Nanobody variants against the ProP effector

An arginine stands out from a helical stretch of alanine, valine and leucine on the target, the ProP effector of Enterobacteriaceae. The site around it also includes a loop and neighbouring helices that carry both acidic and basic side chains. All structures and binding effects described here are predicted by computation, and none is measured in a laboratory.

Target sequence: MTKRQRKNRKRINRLVEHWPELFNREKPQPLKVEIPDDLIQAIAIRELAFSAGALRAAVASYVQSPRYYRALMAGGARYDLKGQPCGEMTPQEQKEAETRLMVLNDRQKARKPR

Starting nanobody (VHH): EVQLVESGGGLVQPGGSLRLSCAASGFDFSTYYMSWVRQAPGKGLEWVAVISPRSRLIDYVDSVKGRFTISRDNAKKSLYLQMNSLRAEDTAVYYCARDFFWSGGDFSEDDLVRGQGTLVTVSS

The predicted pose of the binder on its target:
Amino acid sequence: MTKRQRKNRKRINRLVEHWPELFNREKPQPLKVEIPDDLIQAIAIRELAFSAGALRAAVASYVQSPRYYRALMAGGARYDLKGQPCGEMTPQEQKEAETRLMVLNDRQKARKPR
Amino acid sequence: EVQLVESGGGLVQPGGSLRLSCAASGFDFSTYYMSWVRQAPGKGLEWVAVISPRSRLIDYVDSVKGRFTISRDNAKKSLYLQMNSLRAEDTAVYYCARDFFWSGGDFSEDDLVRGQGTLVTVSS
Repeated sequence: MTKRQRKNRKRINRLVEHWPELFNREKPQPLKVEIPDDLIQAIAIRELAFSAGALRAAVASYVQSPRYYRALMAGGARYDLKGQPCGEMTPQEQKEAETRLMVLNDRQKARKPR
Repeated sequence: EVQLVESGGGLVQPGGSLRLSCAASGFDFSTYYMSWVRQAPGKGLEWVAVISPRSRLIDYVDSVKGRFTISRDNAKKSLYLQMNSLRAEDTAVYYCARDFFWSGGDFSEDDLVRGQGTLVTVSS
């Protein structure tokens, strides 16, 4: 596991620790589009030591992953901090997730593997 | 086809102001996070600002806080950057960028959906 992968895992683990009803490393679900606003509000209310920059990096690590792209491709509902459905994936969002996953897979294939 | 077209760049003196515009088409603009990024001569891309779909979350790189204001008009499918108190170090090509989700500067340059850019030159 590379340094970047270890950093990303730690970032995702912080999200799961604080909001286990929404974030799941193994089986992520589509997030509410404006979930970062809700997260910032929750950090302030709970007085967590979680800076806006660290939160942004953690959310980016979570949503820019193959597992998350596959969850978006499957479609269905988006979920809020309480794990409740609060919106629907659109066909365009599903297609964009597929495109992002294909770009990621093509980069992995383009590496010199052996 | 997704298109982002930046405009409003130009030559301006230090302390001056410029307003950049970006026209978006080919996607549902109102559902995406949007960003401004810039590339100074001889340097890599630097994230500048981000705005959420409903403008409830806005953030900036520290060097422009208090001077730059990002905004959007979803009815016009347009993104804006008001730049005040411009400095020589703000000289760059500025790009309008569509974010899949809030990336906060942790994005790959290769993954960025952006336009051709608009040049801002701040010089005495």

Numbering is sequential along each chain and follows no antibody scheme. Each variant is made from the template, the best design so far, and compared with it. The starting design has no reliable placement on the target, so its contacts are unknown.

Variant 1. F100L exchanges an aromatic ring in the binder's CDR3 for a smaller, branched hydrophobic side chain. Predicted binding is about the same, and the template stays. The placement remains uncertain, but the ring seems to offer no advantage over leucine here.

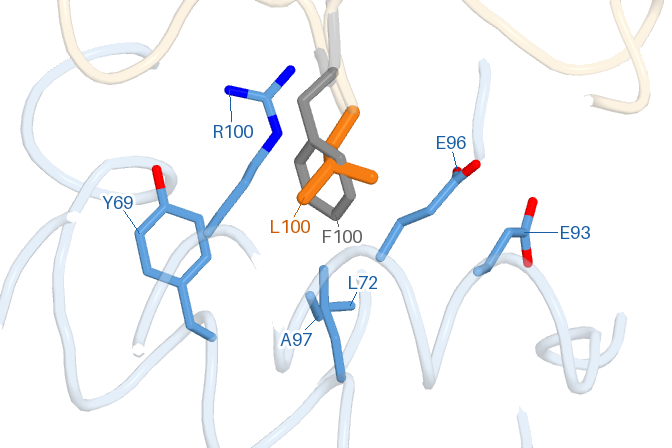
F100L is shown near target Tyr69, Glu96 and Arg100, with the old side chain gray, the new one orange and target residues blue. Dashes in these pictures mark polar contacts in a single prediction; only those that persist from model to model count as bonds in the text.

Variant 2. R56E/S103D reverses the charge of binder Arg56 in CDR2 and makes Ser103 in CDR3 acidic. The pair is predicted to impair binding and is dropped. No dependable pose shows whether the added negative charge is responsible.

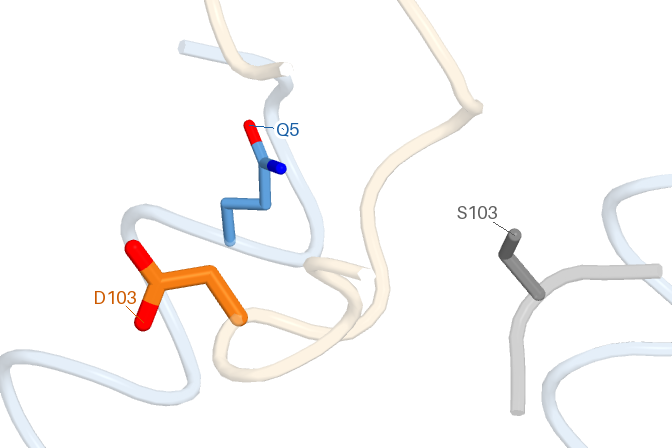
S103D is shown near target Gln5, with the old binder laid onto the new pose.

Variant 3. F100L/S103T/G104P/S108D alters CDR3, removing a ring and adding a methyl group, a proline and an acid. The variant is inferior by the score and is set aside. Since F100L alone changes little, the cost probably comes from the other replacements or the combination.

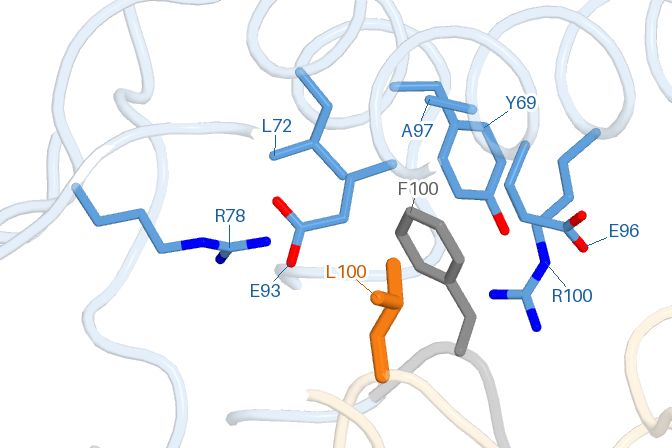
F100L is shown with target Tyr69, Arg78, Glu96 and Arg100.

Variant 4. D28R/P53K/R98S/W102D puts basic residues into CDR1 and CDR2, while CDR3 loses Arg98 and trades Trp102 for an acid. Predicted binding is weaker, so the template stands. With all three loops changed and no settled pose, the cause cannot be assigned.

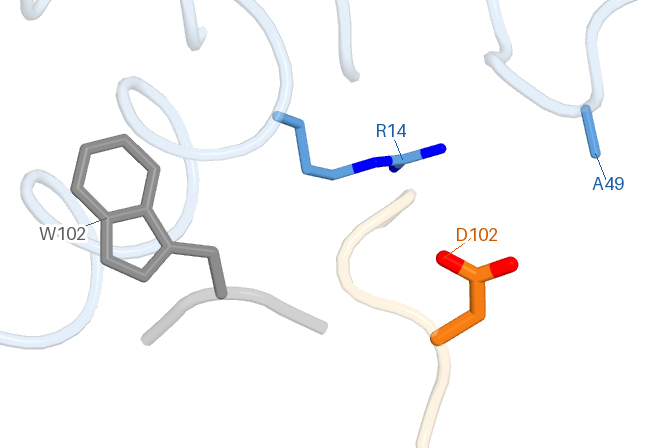
W102D is shown near target Arg14 and Ala49, with the old binder overlaid on the new pose.

Variant 5. R56K/W102Y/S103T/G104P combines three conservative replacements in CDR2 and CDR3 with a proline in place of binder Gly104. It is predicted to bind more weakly and is not kept. Proline may restrict the loop here and in variant 3, although neither isolates it.

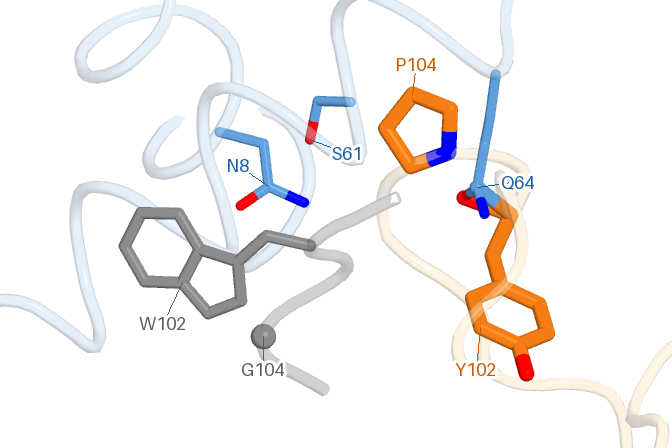
W102Y and G104P are overlaid near target Asn8, Ser61 and Gln64.

Variant 6. Y33R swaps the phenol ring of binder Tyr33, in CDR1, for a long, positively charged side chain. This is predicted to impair binding, and tyrosine stays. The ring or its hydroxyl may be useful, but there are no trustworthy contacts to confirm it.

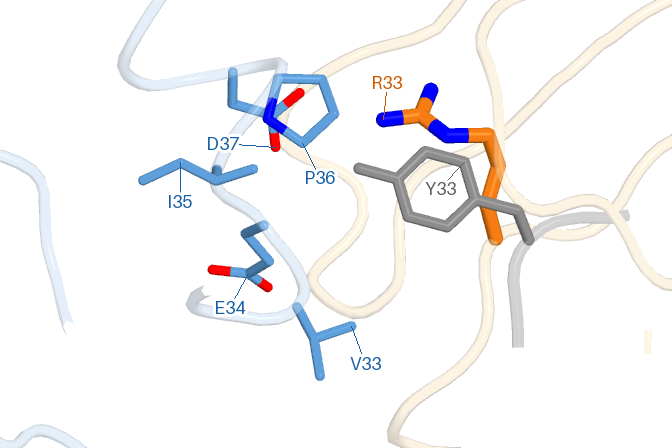
Y33R is shown beside target Val33, Glu34, Pro36 and Asp37.

Variant 7. R98D reverses the charge at the base of CDR3. The result is inferior by the score and is discarded. Binder Arg98 might pair with a target acid or support the loop's shape, and the uncertain pose leaves both possibilities open.

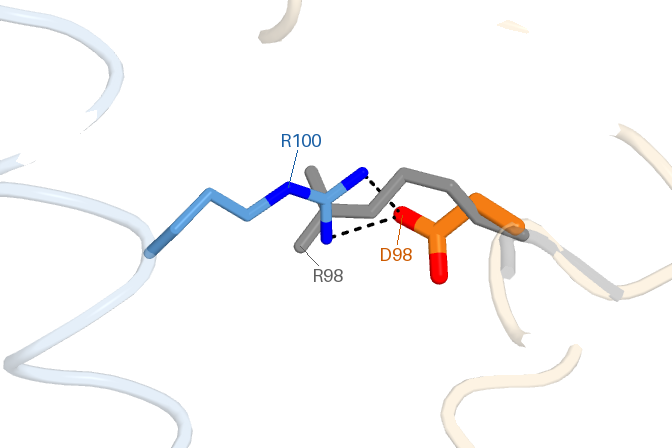
R98D is overlaid near target Arg100.

Variant 8. R98N/W102D neutralises the same arginine and replaces the large indole of binder Trp102 with a short acid. Predicted binding is weaker, and neither is retained. Variants 4, 7 and 8 together suggest a role for Arg98, while the effect of losing tryptophan is not separated.

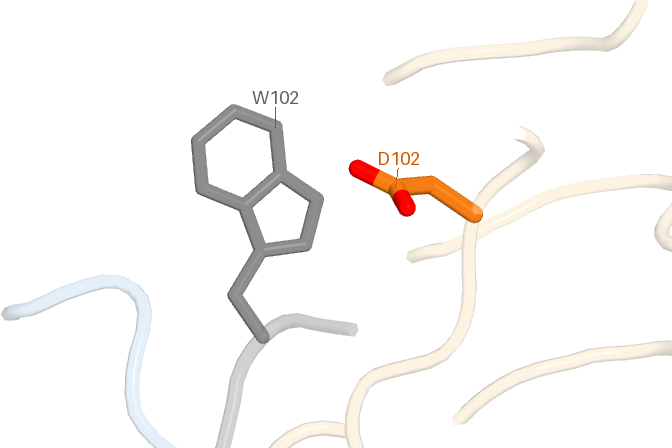
W102D is overlaid, with no target residue close enough to draw.

Variant 9. P53W/R54N/D59W/G104W brings three tryptophans into CDR2 and CDR3 and removes two charges. The variant is predicted to bind more weakly and is dropped. Bulky rings in place of proline and glycine could distort the loops, though no firm pose supports this.

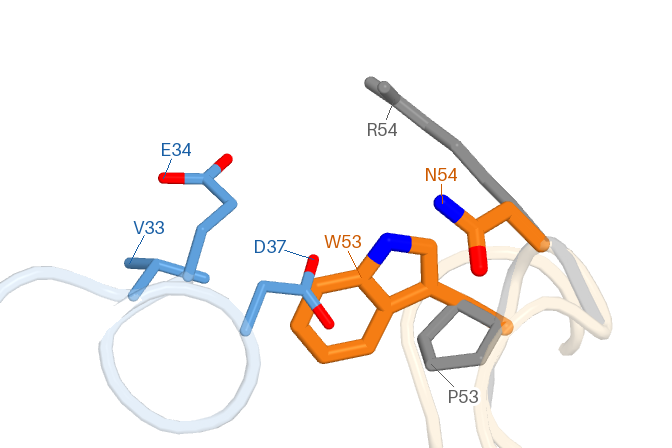
P53W and R54N are overlaid near target Val33, Glu34 and Asp37.

Variant 10. R56T/F100S puts small hydroxyl-bearing side chains in place of binder Arg56 in CDR2 and Phe100 in CDR3. It is inferior by the score, leaving the template unchanged. Every variant that replaces this arginine fares worse, but always with other replacements present.

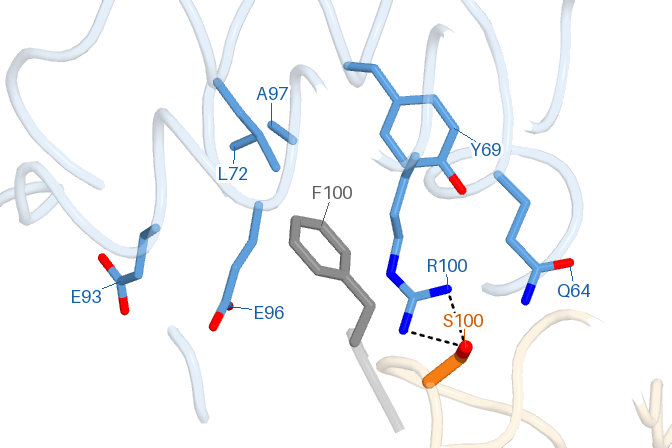
F100S is shown with target Gln64, Tyr69, Glu96 and Arg100.

Variant 11. D111L turns an acid late in CDR3 into a hydrophobic residue of similar shape. Predicted binding is essentially unchanged, and the template keeps Asp111. The placement is too uncertain to say what either side chain meets.

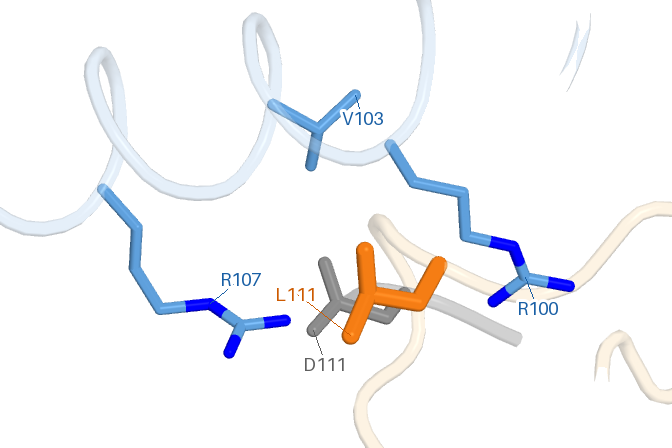
D111L is shown near target Arg100, Val103 and Arg107.

Variant 12. P53Y/S103E/D106Y/F107Y introduces tyrosines into CDR2 and CDR3, adding an acid at binder position 103 and removing one at 106. The set is predicted to impair binding and is not adopted. No reliable contacts explain the loss.

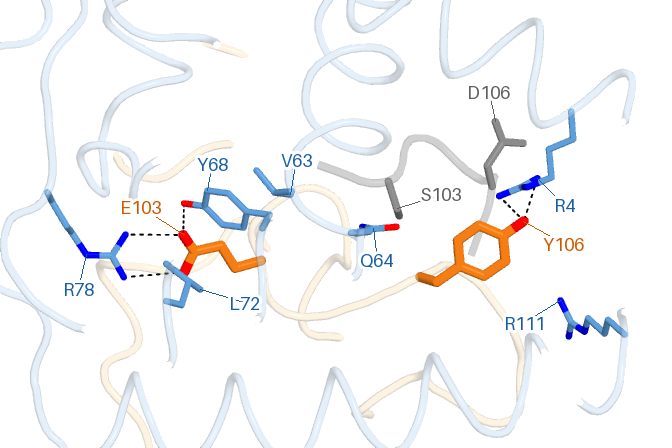
S103E and D106Y are overlaid near target Arg4, Gln64, Tyr68 and Arg111.

Variant 13. S108D/D110W makes binder Ser108 acidic and replaces Asp110 with a large aromatic residue, preserving the net charge of CDR3. The variant is predicted to bind more tightly and becomes the template. It has a definable pose, in which Asp108 grazes target Gln64 and Arg107 and Trp110 makes no lasting contact. Moving the acid may suit this basic part of the target, but such light contacts explain little, and neither replacement is tested alone.

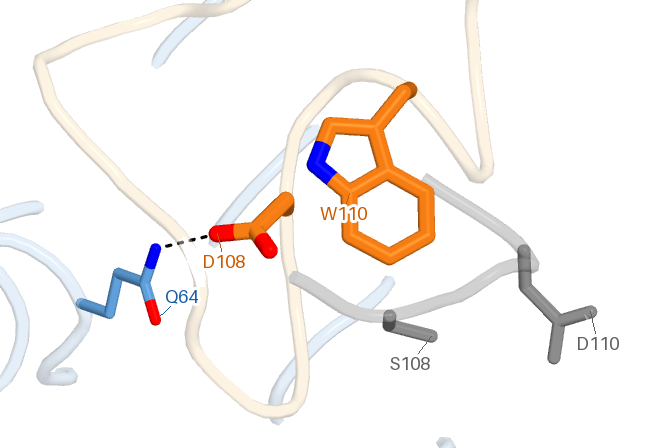
D110W and S108D are overlaid near target Gln64.

Variant 14. S103T/E109P changes two CDR3 residues: Ser103, which brushes target Arg56, Ala60 and Gln64, and Glu109, which has no consistent target partner. The variant is about level by the score and is not carried forward. Thr103 makes a backbone hydrogen bond to target Arg56 and rests against Gln64, while Pro109 remains unengaged. Binder Tyr32 also settles against target Glu96. These added contacts may be worth little, or the proline may offset them.

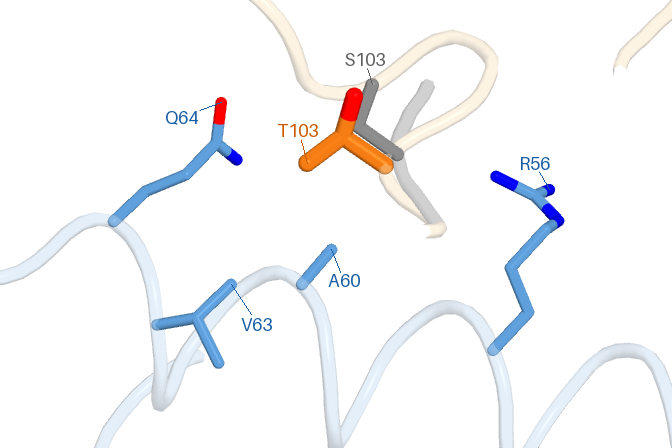
S103T is shown with target Arg56, Ala60, Val63 and Gln64.

Variant 15. Y33K replaces the CDR1 tyrosine, which in this template lies against target Val33 and hydrogen-bonds to its backbone. Predicted binding is far weaker, and Tyr33 stays. The variant no longer has a reliable placement. Together with Y33R, this suggests that a flexible positive side chain cannot stand in for a ring that both covers the valine and holds a hydroxyl by the backbone.

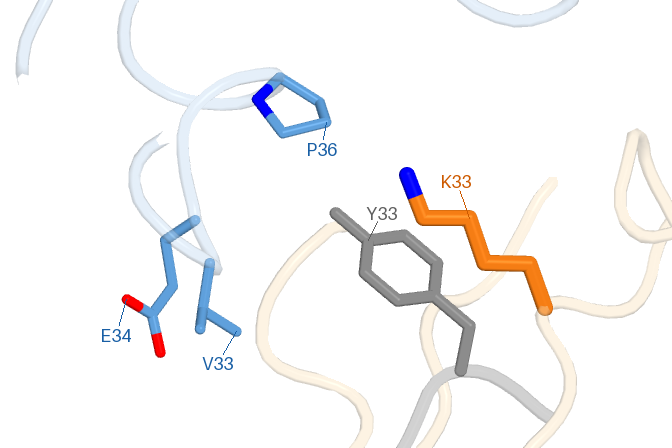
Y33K is shown beside target Val33, Glu34 and Pro36.

Variant 16. T31N puts an amide in place of Thr31 in CDR1, which makes only glancing contact with target Val33. It is predicted to improve binding and joins the template. Asn31 still skims Val33 and now also just reaches target Glu93. The amide may suit that polar edge, though the contacts are too faint to account clearly for the gain.

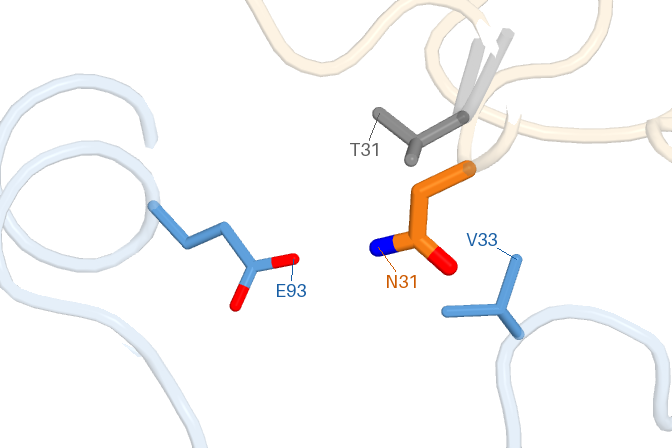
T31N is shown with target Val33 and Glu93.

Variant 17. L57R/F100P/S103T/D111L spans two loops. In CDR2, binder Leu57 leans on target Ile40. In CDR3, Phe100 lies against target Val63 and Arg100, Ser103 lightly contacts target Arg56 and Gln64, and Asp111 forms a salt bridge with target Arg100. The variant is predicted to bind far more tightly and becomes the template. Binder Arg57 keeps the Ile40 contact and adds a salt bridge to target Asp37, as suits a side chain with a hydrocarbon stem and a charged tip. Pro100 only grazes target Gln64 and Tyr69, while Leu111 gives up the salt bridge and nestles among target Gln64, Tyr69, Arg100 and Leu104. Thr103 makes a backbone hydrogen bond to target Arg56 and sits against Ala60 and Gln64. Elsewhere, binder Asp106 gains a salt bridge to target Arg56, binder Asp108 gains a backbone hydrogen bond to target Gln64, and binder Arg54 loses one to target Glu34. D111L and S103T bring no clear gain in variants 11 and 14, so their value may depend on context. The smaller proline may let CDR3 reseat with leucine against the helices, but no single replacement can take the credit.

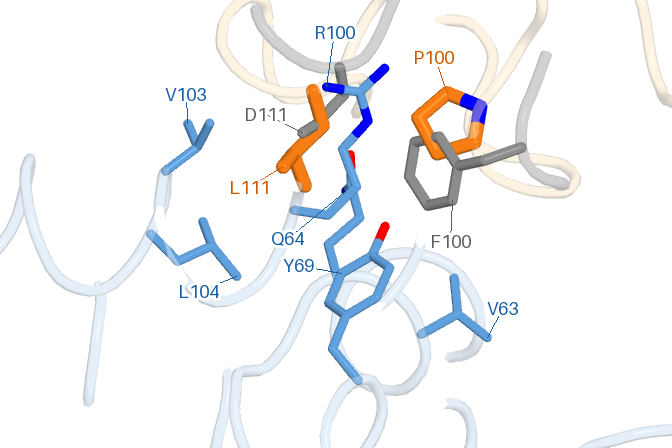
D111L and F100P are shown with target Val63, Gln64, Tyr69, Arg100 and Leu104.

The best design overall is variant 17, which carries T31N/L57R/F100P/S103T/S108D/D110W/D111L. Its predicted binding is far stronger than that of the start, and its interface is modelled with confidence.

Final sequence: EVQLVESGGGLVQPGGSLRLSCAASGFDFSNYYMSWVRQAPGKGLEWVAVISPRSRRIDYVDSVKGRFTISRDNAKKSLYLQMNSLRAEDTAVYYCARDPFWTGGDFDEWLLVRGQGTLVTVSS

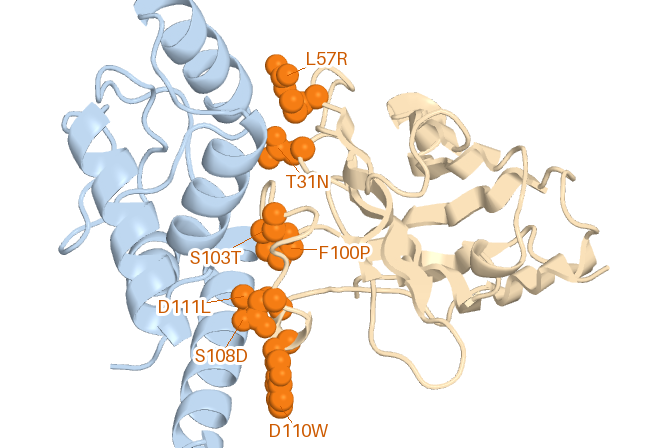
The whole final complex is shown with the target pale blue, the binder pale orange and side chains that differ from the start as orange spheres.

The predictions favor a hydrophobic centre bordered by complementary charges. Binder Phe101 and Trp102 together cover a patch that includes target Pro36, Ile40, Leu55, Val59 and Val63, and binder Tyr33 adds a ring and a hydrogen bond at target Val33. Asparagine is preferred to threonine at binder position 31, while Arg57, Pro100, Thr103 and Leu111 are favored as a set, as are Asp108 and Trp110, whose ring now lies against target Val103 and Arg107. Around the centre, binder Arg54, Arg57 and Arg98 pair with target Glu34, Asp37 and Glu96 respectively, and binder Asp59, Asp106 and Asp108 meet target arginines. The predictions argue most directly against a basic residue at binder position 33 and an acid at 98. Replacing binder Pro53, Arg56, Trp102 or Gly104 also looks unfavorable, although that evidence comes only from combined replacements.